Editing a minibinder against an Agromyces 2'-5' RNA ligase family protein

The binder covers a patch of helix and loop on a 2'-5' RNA ligase family protein from Agromyces. This surface mixes hydrophobic side chains with a few charged ones and stretches of accessible backbone. The binder, 65 residues long, meets it with several strands and its N-terminal loop. Every structure and binding effect here is predicted by computation, with no input from experimental measurement.

Target sequence: MGYFVVVLPVERMRVGDEFPVGTWPLHLTVIPPFRTPADADEVAAVLADASGEASALPLRLGADAMFGRKHDVPVRLVEDPDGVEMALHVHLLDALVRVAVRPDALDHVGAGHRPHITHQPDARTEEGDELVLRQLALIDMRPPGGGRRVAWVRDLPDA

Starting binder: MIYRVKQVSLKSFKKVPKKAPKSAKAGYIAAERYYDKDTKKYYLLIGTVDSKGNVVNPSLYEILN

Co-folded model of the target and the binder:
């Protein structure tokens, strides 16, 4: 079973970049962690096909919140007043159906999707900041050797 | 094309499909697009498939484009 997540990183990633489980580069999760019988290349092909018309996402950072099953994961909420990030989430989720996707947390996809940036130990965000997210990335959650690894990226052009 | 969508309440909508597509697998996500003759709009239903082939935990979206 493959194990992946789809993100919009705050700063550019490259295929083959690795990072520890506990310290990710800042990112907005578009598709939360999921399992699939597909491999990284098969998932990436679906994402490449579905995201060919996606553009860079200008977003505004909102309030702090606590997420996770124990409400112990601090996050920065992201405002999406035009629904652009929600539309991308729904579109990619629909596209991924054909690779048999099983999310870890069923209540965090679709109606339960709330765009956010999880706080990281060595990076900060502030309420009211404006970002433009310029890349879509597929992260392998179980690469050989442990940690996390960037499996695929796509630059998102300005609209 | 990336959909522009608006989430709609399932309680406001009388004819939500309850059966997943035949290709859907139990425990996995499924999605179905459909046209509603009464509202004259296109919808996307996303949810998880149960062991009986039903869509559970559904989210319903109006497709705007």
């Amino acid at each position: 079973m493959g194990y992946f997540v789809v993100v919009l990183p705050v700063e550019r990633m490259r295929v083959g970049d690795e990072f520890p489980v506990g310290t990710w580069p800042l990112h907005l999760t578009v598709i939360p962690p999921f399992r699939t019988p597909a491999d990284a290349d098969e998932v990436a092909a679906v994402l490449a096909d579905a995201s060919g018309e996606a553009s860079a996402l200008p977003l505004r950072l909102g309030a702090d919140a606590m997420f996770g099953r124990k409400h112990d994961v601090p996050v920065r909420l992201v405002e999406d007043p035009d629904g652009v990030e929600m539309a991308l989430h729904v579109h990619l989720l629909d596209a991924l159906v054909r690779v048999a996707v099983r999310p870890d947390a069923l209540d965090h996809v679709g109606a339960g999707h709330r765009p956010h940036i999880t706080h990281q130990p060595d990076a900060r965000t502030e309420e009211g900041d404006e970002l433009v997210l310029r890349q879509l990335a597929l992260i392998d959650m179980r690469p050989p050797g442990g940690g996390r690894r960037v499996a695929w990226v796509r630059d998102l052009p300005d609209a | 094309m990336i959909y522009r969508v608006k989430q709609v309440s399932l309680k406001s909508f009388k004819k939500v499909p309850k059966k997943a597509p035949k290709s859907a697998k139990a425990g996995y996500i499924a999605a179905e697009r459909y046209y509603d003759k009464d509202t004259k709009k296109y919808y996307l239903l996303i949810g998880t498939v149960d062991s009986k082939g039903n869509v559970v935990n559904p989210s319903l979206y109006e497709i705007l484009n």

Each trial makes one edit to the parent sequence, meaning the best binder so far, and is judged against it.

Trial 1. What does I29S do in the binder's second strand? Prediction: Binding is weaker. Ile29 packs against the target's Leu93, Val101 and Pro103, and its backbone hydrogen-bonds to that of Val101. Serine keeps the bond but loses the packing, suggesting that this hydrophobic spot needs a substantial nonpolar side chain.

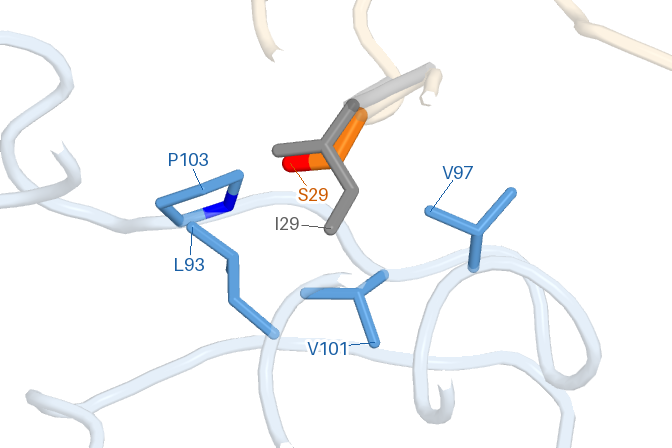
I29S beside target Leu93, Val97, Val101 and Pro103, with the old side chain gray, the new one orange and target residues blue. Here and below, any dashes link polar atoms that lie close in one sampled model; some don't hold up in repeat predictions, and the text doesn't count them.

Trial 2. How does I46K fare in the third strand? Prediction: The variant is a much poorer predicted binder. Ile46 rests on the target's Leu93, whereas the lysine variant cannot be placed reliably on the target. Burying a charge against leucine is probably costly.

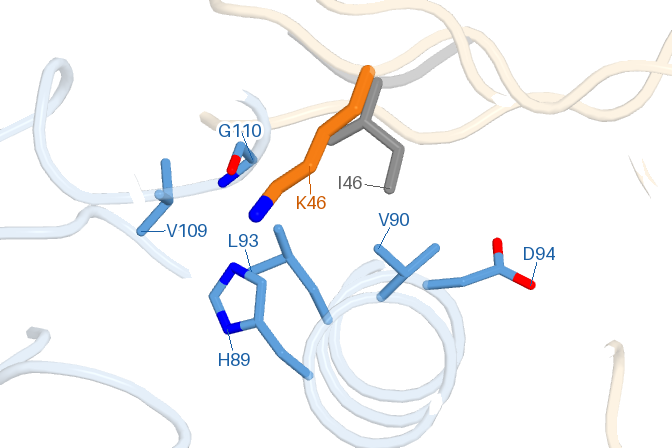
I46K laid onto the parent's pose, near target Val90, Leu93 and Asp94.

Trial 3. What follows from Y28Q in the second strand? Prediction: Binding is essentially unchanged, and the parent sequence stays. Tyr28 lies against the target's Ala100, Val101 and Arg102. Glutamine keeps Ala100 and Arg102, so the aromatic ring seems dispensable.

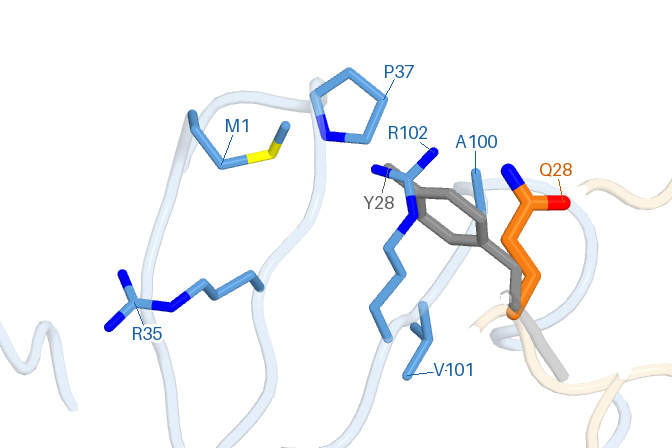
Y28Q beside target Ala100, Val101 and Arg102.

Trial 4. What happens with G27A, one position earlier? Prediction: This is a poorer predicted binder. Gly27 only grazes the target's Arg102, and with alanine the binding arrangement becomes uncertain. The contacts offer little explanation, though the strand may need glycine's small size or backbone freedom.

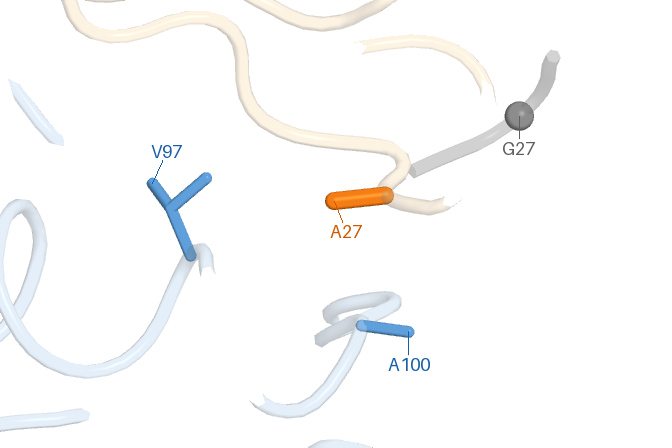
G27A laid onto the parent's pose, near target Val97 and Ala100.

Trial 5. What is the effect of T48A in the third strand? Prediction: Binding is stronger, and this variant becomes the parent sequence. Both threonine and alanine pack on the target's Leu106. With alanine, binder Val56 also reaches Leu106 and Asp107, and binder Ile46 reaches Asp94. A smaller side chain without a hydroxyl may let the sheet settle closer to this leucine.

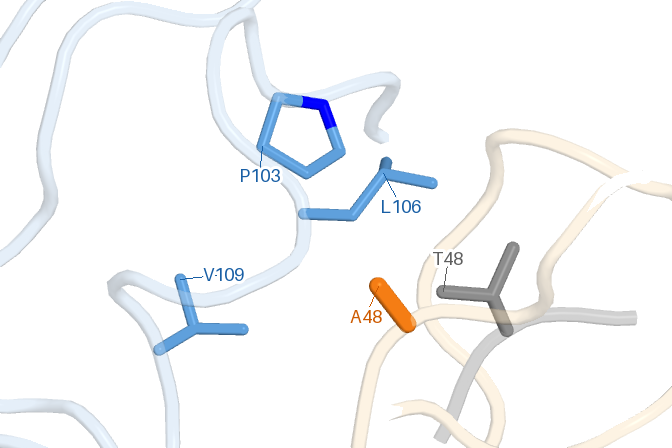
T48A beside target Pro103, Leu106 and Val109.

Trial 6. How about the neighbouring edit, V49F? Prediction: The variant is a comparable predicted binder and is not kept. Val49 just brushes the target's Leu106, and phenylalanine finds no consistent partner. Contacts elsewhere are traded, with binder Asn57 gaining Leu106 and binder Ile29 losing Val97, for example. The ring itself seems to lie outside the interface.

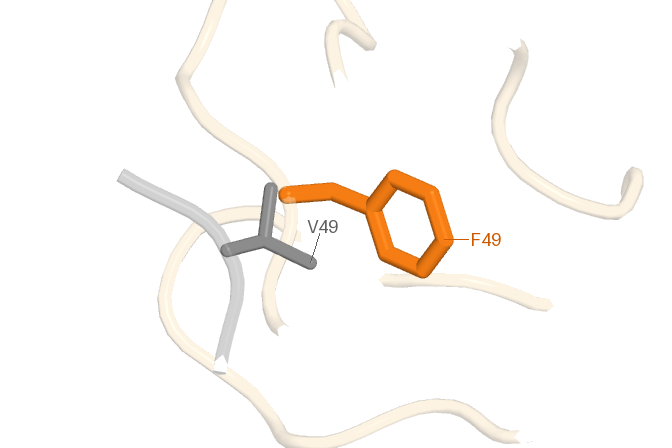
V49F, with no target residue close enough to draw.

Trial 7. What does Y28Q do with Ala48 in place? Prediction: Binding again holds level, so Tyr28 stays. In this background, tyrosine and glutamine both contact the target's Ala100 and Arg102. Binder Tyr3 gains a hydrogen bond to Asp94 while some packing elsewhere slips, with no evident net effect.

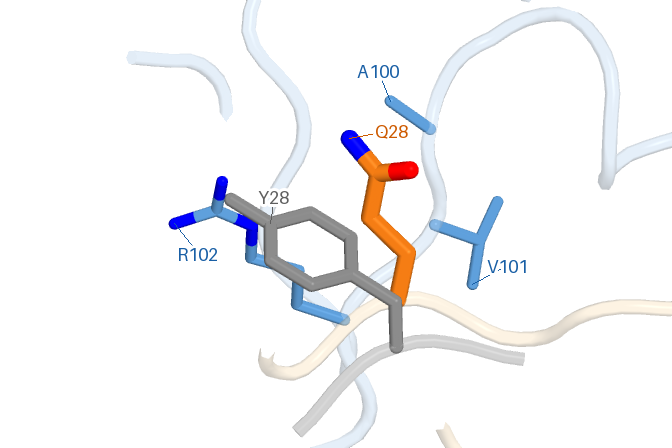
Y28Q in the Ala48 background, beside target Ala100, Val101 and Arg102.

Trial 8. And Y28W at the same position? Prediction: Binding is much weaker. Tryptophan keeps the target's Ala100 and Arg102 and spreads onto its Met1, Thr36, Pro37 and Val101. However, binder Ile29 loses its packing on Val97 and Val101. The bulky ring may pry its neighbour away, so touching more of the target need not help.

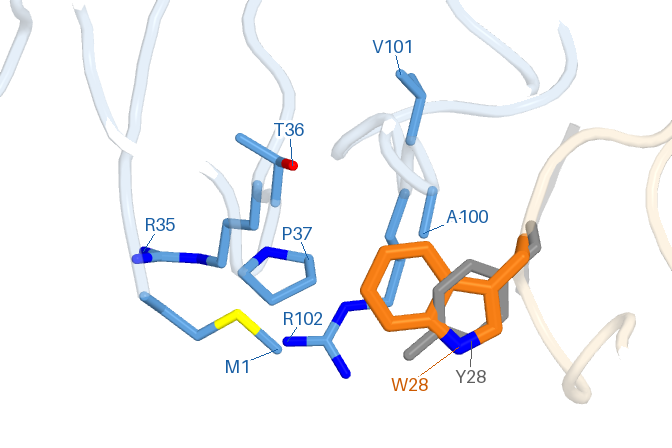
Y28W among target Met1, Thr36, Pro37, Ala100, Val101 and Arg102.

Trial 9. What comes of S59P in the fifth strand? Prediction: The result is a far poorer predicted binder. Ser59 sits against the target's Gly110 and Ala111 and hydrogen-bonds to the Ala111 backbone. With proline, no dependable complex emerges. Proline cannot donate a hydrogen bond and tends to distort strands, and either could be responsible.

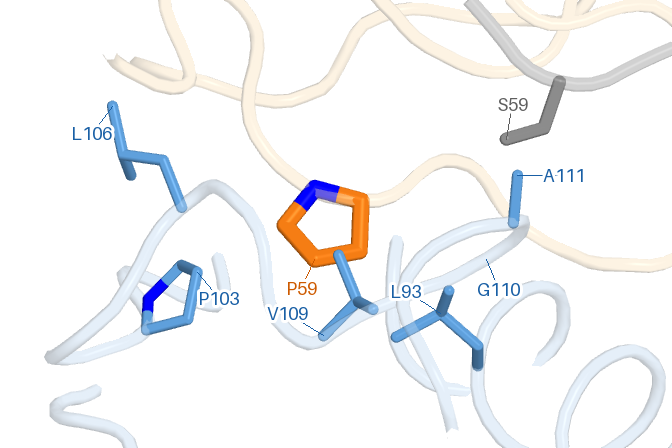
S59P laid onto the parent's pose, near target Val109, Gly110 and Ala111.

Trial 10. How does I29S behave in the Ala48 background? Prediction: Binding is far weaker. Here Ile29 contacts the target's Val97 as well as Leu93, Val101 and Pro103, and the serine variant has no trustworthy placement. Together with trial 1, this points to Ile29 as a hydrophobic anchor.

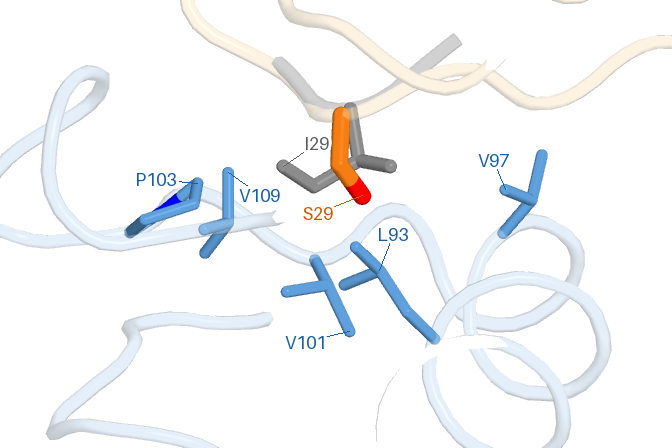
I29S near target Leu93, Val97, Val101 and Pro103.

Trial 11. What does L44F do in the third strand? Prediction: It makes a much poorer predicted binder. Leu44 has only glancing contact with the target's Val90 and Asp94, yet phenylalanine leaves the binder's position unresolved. There may be too little room for a rigid ring against this helix.

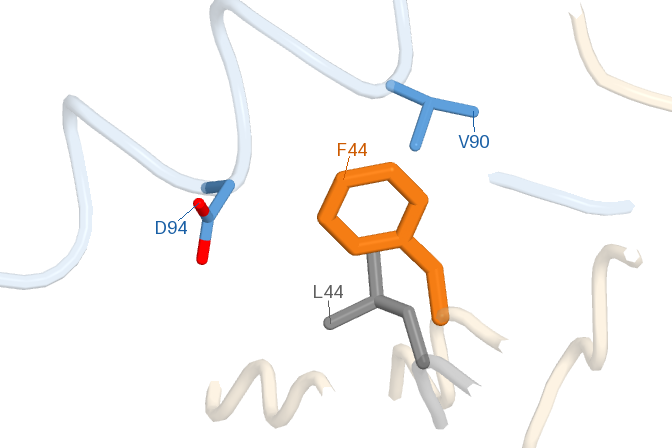
L44F near target Val90 and Asp94.

Trial 12. What is the outcome of Y3E in the N-terminal loop? Prediction: The variant is a better predicted binder and takes over as the parent sequence, carrying both Glu3 and Ala48. Tyr3 packs on the target's His91, while glutamate merely skims Ala87. Nearby, binder Ile2 gains Glu53 and binder Arg4 hydrogen-bonds to the Asp82 backbone, although some strand packing is lost. The benefit probably comes from a repositioned loop, since glutamate itself does little at the interface.

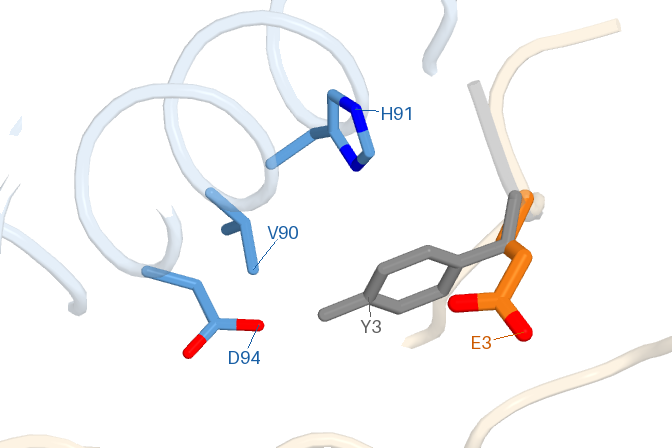
Y3E near target Val90, His91 and Asp94.

Trial 13. How does Y28F compare with the new parent? Prediction: Binding is about the same, and the edit is set aside. Phenylalanine retains the target's Ala100, Val101 and Arg102 and exchanges its Pro37 for its Met1. The tyrosine hydroxyl appears unnecessary.

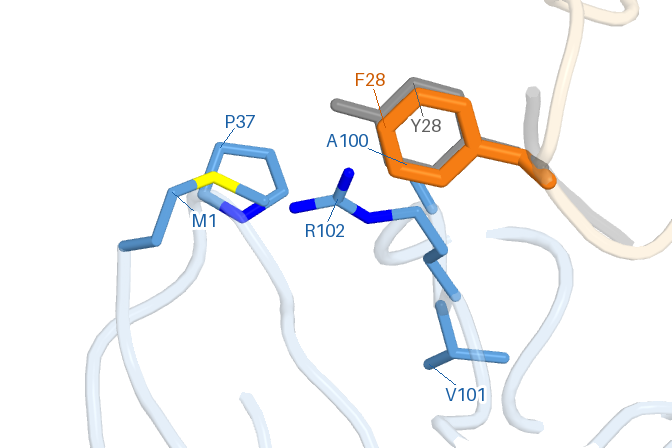
Y28F beside target Met1, Pro37, Ala100, Val101 and Arg102.

Trial 14. What happens to L44F with Glu3 present? Prediction: Once more, binding is much weaker. Leu44 packs on the target's Asp94, and phenylalanine adds Val90 and His91. Binder Glu3 gains contact with His91, but binder Gln7 leaves Ala111. As in trial 11, the ring may be too large for a good fit.

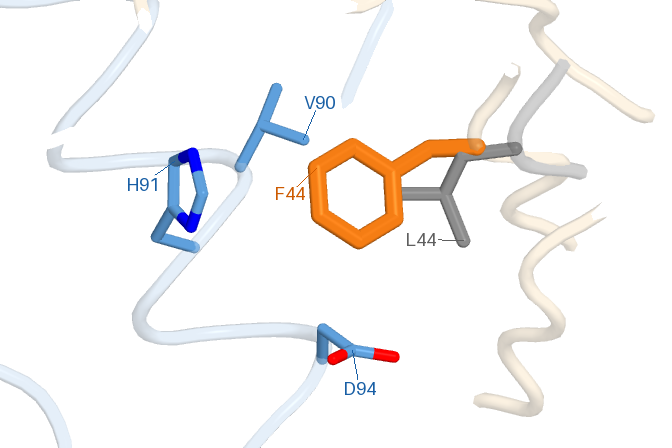
L44F in the Glu3 background, beside target Val90, His91 and Asp94.

Trial 15. What does I46L change in the third strand? Prediction: It gives a poorer predicted binder. Leucine contacts the target's Asp94 in place of Leu93, and binder Ile29 loses its packing on Val101. Since both lysine and leucine fall short, the site seems to need isoleucine's branched shape as well as its hydrophobicity.

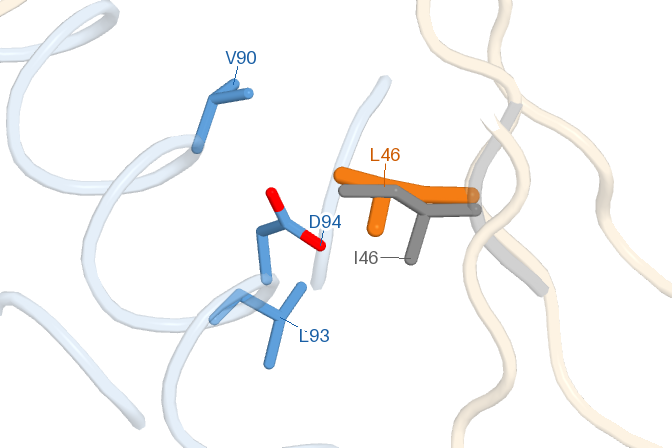
I46L beside target Val90, Leu93 and Asp94.

Trial 16. How does I2M fare in the N-terminal loop? Prediction: Binding weakens. Ile2 nestles among the target's Glu53, Ala54, Ala87 and His91. Methionine keeps only His91 and picks up Leu88. The compact isoleucine probably bridges the target's loop and helix better than a long, flexible chain does.

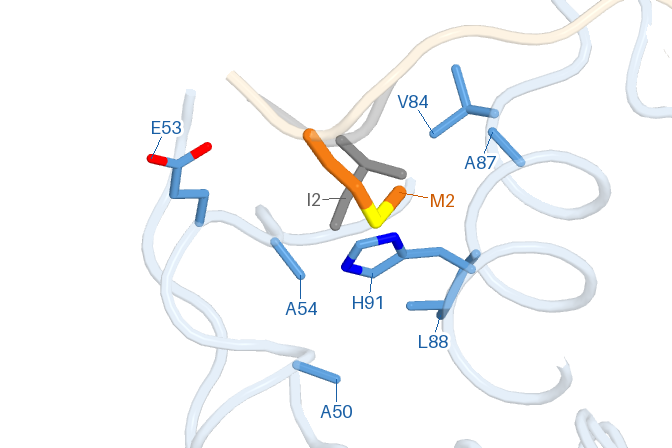
I2M among target Glu53, Ala54, Ala87, Leu88 and His91.

Trial 17. What results from Q7V in the first strand? Prediction: The variant is a far poorer predicted binder. Gln7 reaches the target's Ala111, but valine holds no lasting contact and the binder shifts. Binder Leu10 now meets Asp94 and binder Phe13 meets Ala87 and Val90, while the N-terminus lets go of Glu53 and Ala54. Glutamine's reach may help set the binder's orientation.

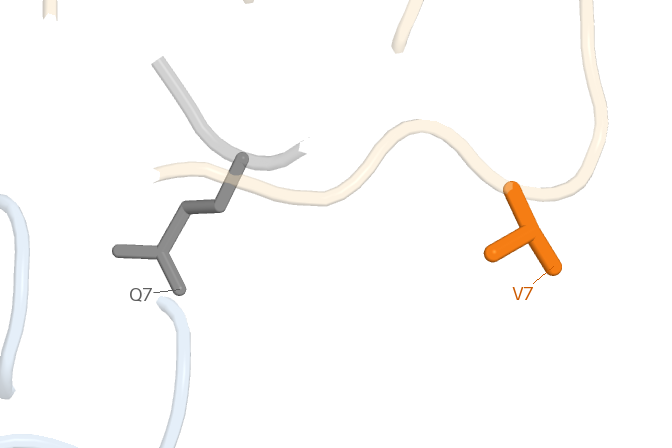
Q7V with the old binder laid onto the new pose, and no target residue close enough to draw.

Trial 18. What is the effect of A30V in the second strand? Prediction: Binding shows no real change, so the parent sequence stands. Alanine and valine both sit at the fringe of the target's Val97. Binder Ile46 gains Val90, without apparent benefit.

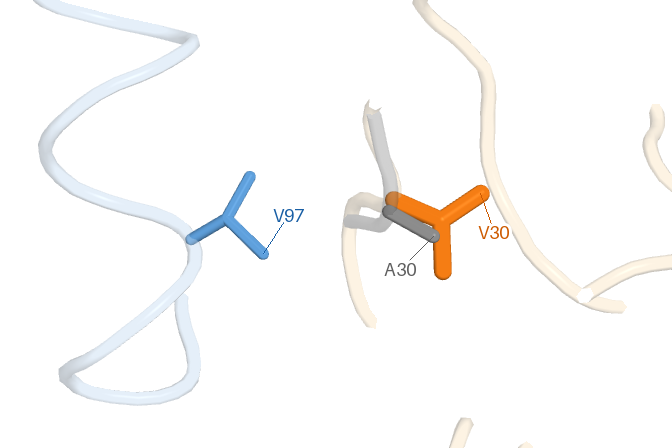
A30V near target Val97.

The best design overall carries T48A and Y3E. It is a much better predicted binder than the starting sequence, and its interface is modelled with confidence.

Final binder: MIERVKQVSLKSFKKVPKKAPKSAKAGYIAAERYYDKDTKKYYLLIGAVDSKGNVVNPSLYEILN

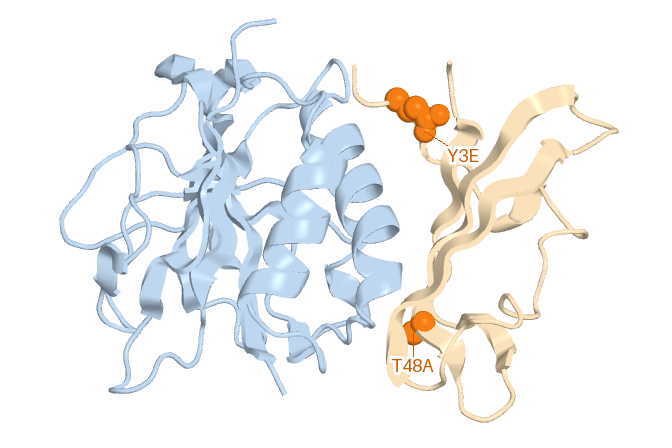
The final complex, with the target pale blue, the binder pale orange and the changed side chains, Glu3 and Ala48, as orange spheres.

What does this target want from a binder? The predictions favor branched hydrophobic side chains at the centre: binder Ile29 against the target's Leu93, Val97, Val101 and Pro103, and binder Ile46 against Leu93. They also favor a small Ala48 facing the target's Leu106, and Leu44 beside its Asp94. Binder Arg33 forms a salt bridge with Asp94, although no trial tests its value.

At one edge, the predictions favor binder Ile2 between the target's Ala54 and His91, with glutamate over tyrosine at position 3. At the other, they favor binder Gln7 reaching Ala111 and binder Ser59 hydrogen-bonding to its backbone. Binder Tyr61, also untested, bonds to the backbone of Gly110 and Ala111.

Binder position 28 accepts tyrosine, phenylalanine or glutamine, and the edits tried at 30 and 49 make little difference. The predictions argue against added bulk at 27 and 44, tryptophan at 28, serine at 29, lysine or leucine at 46, proline at 59, methionine at 2 and valine at 7.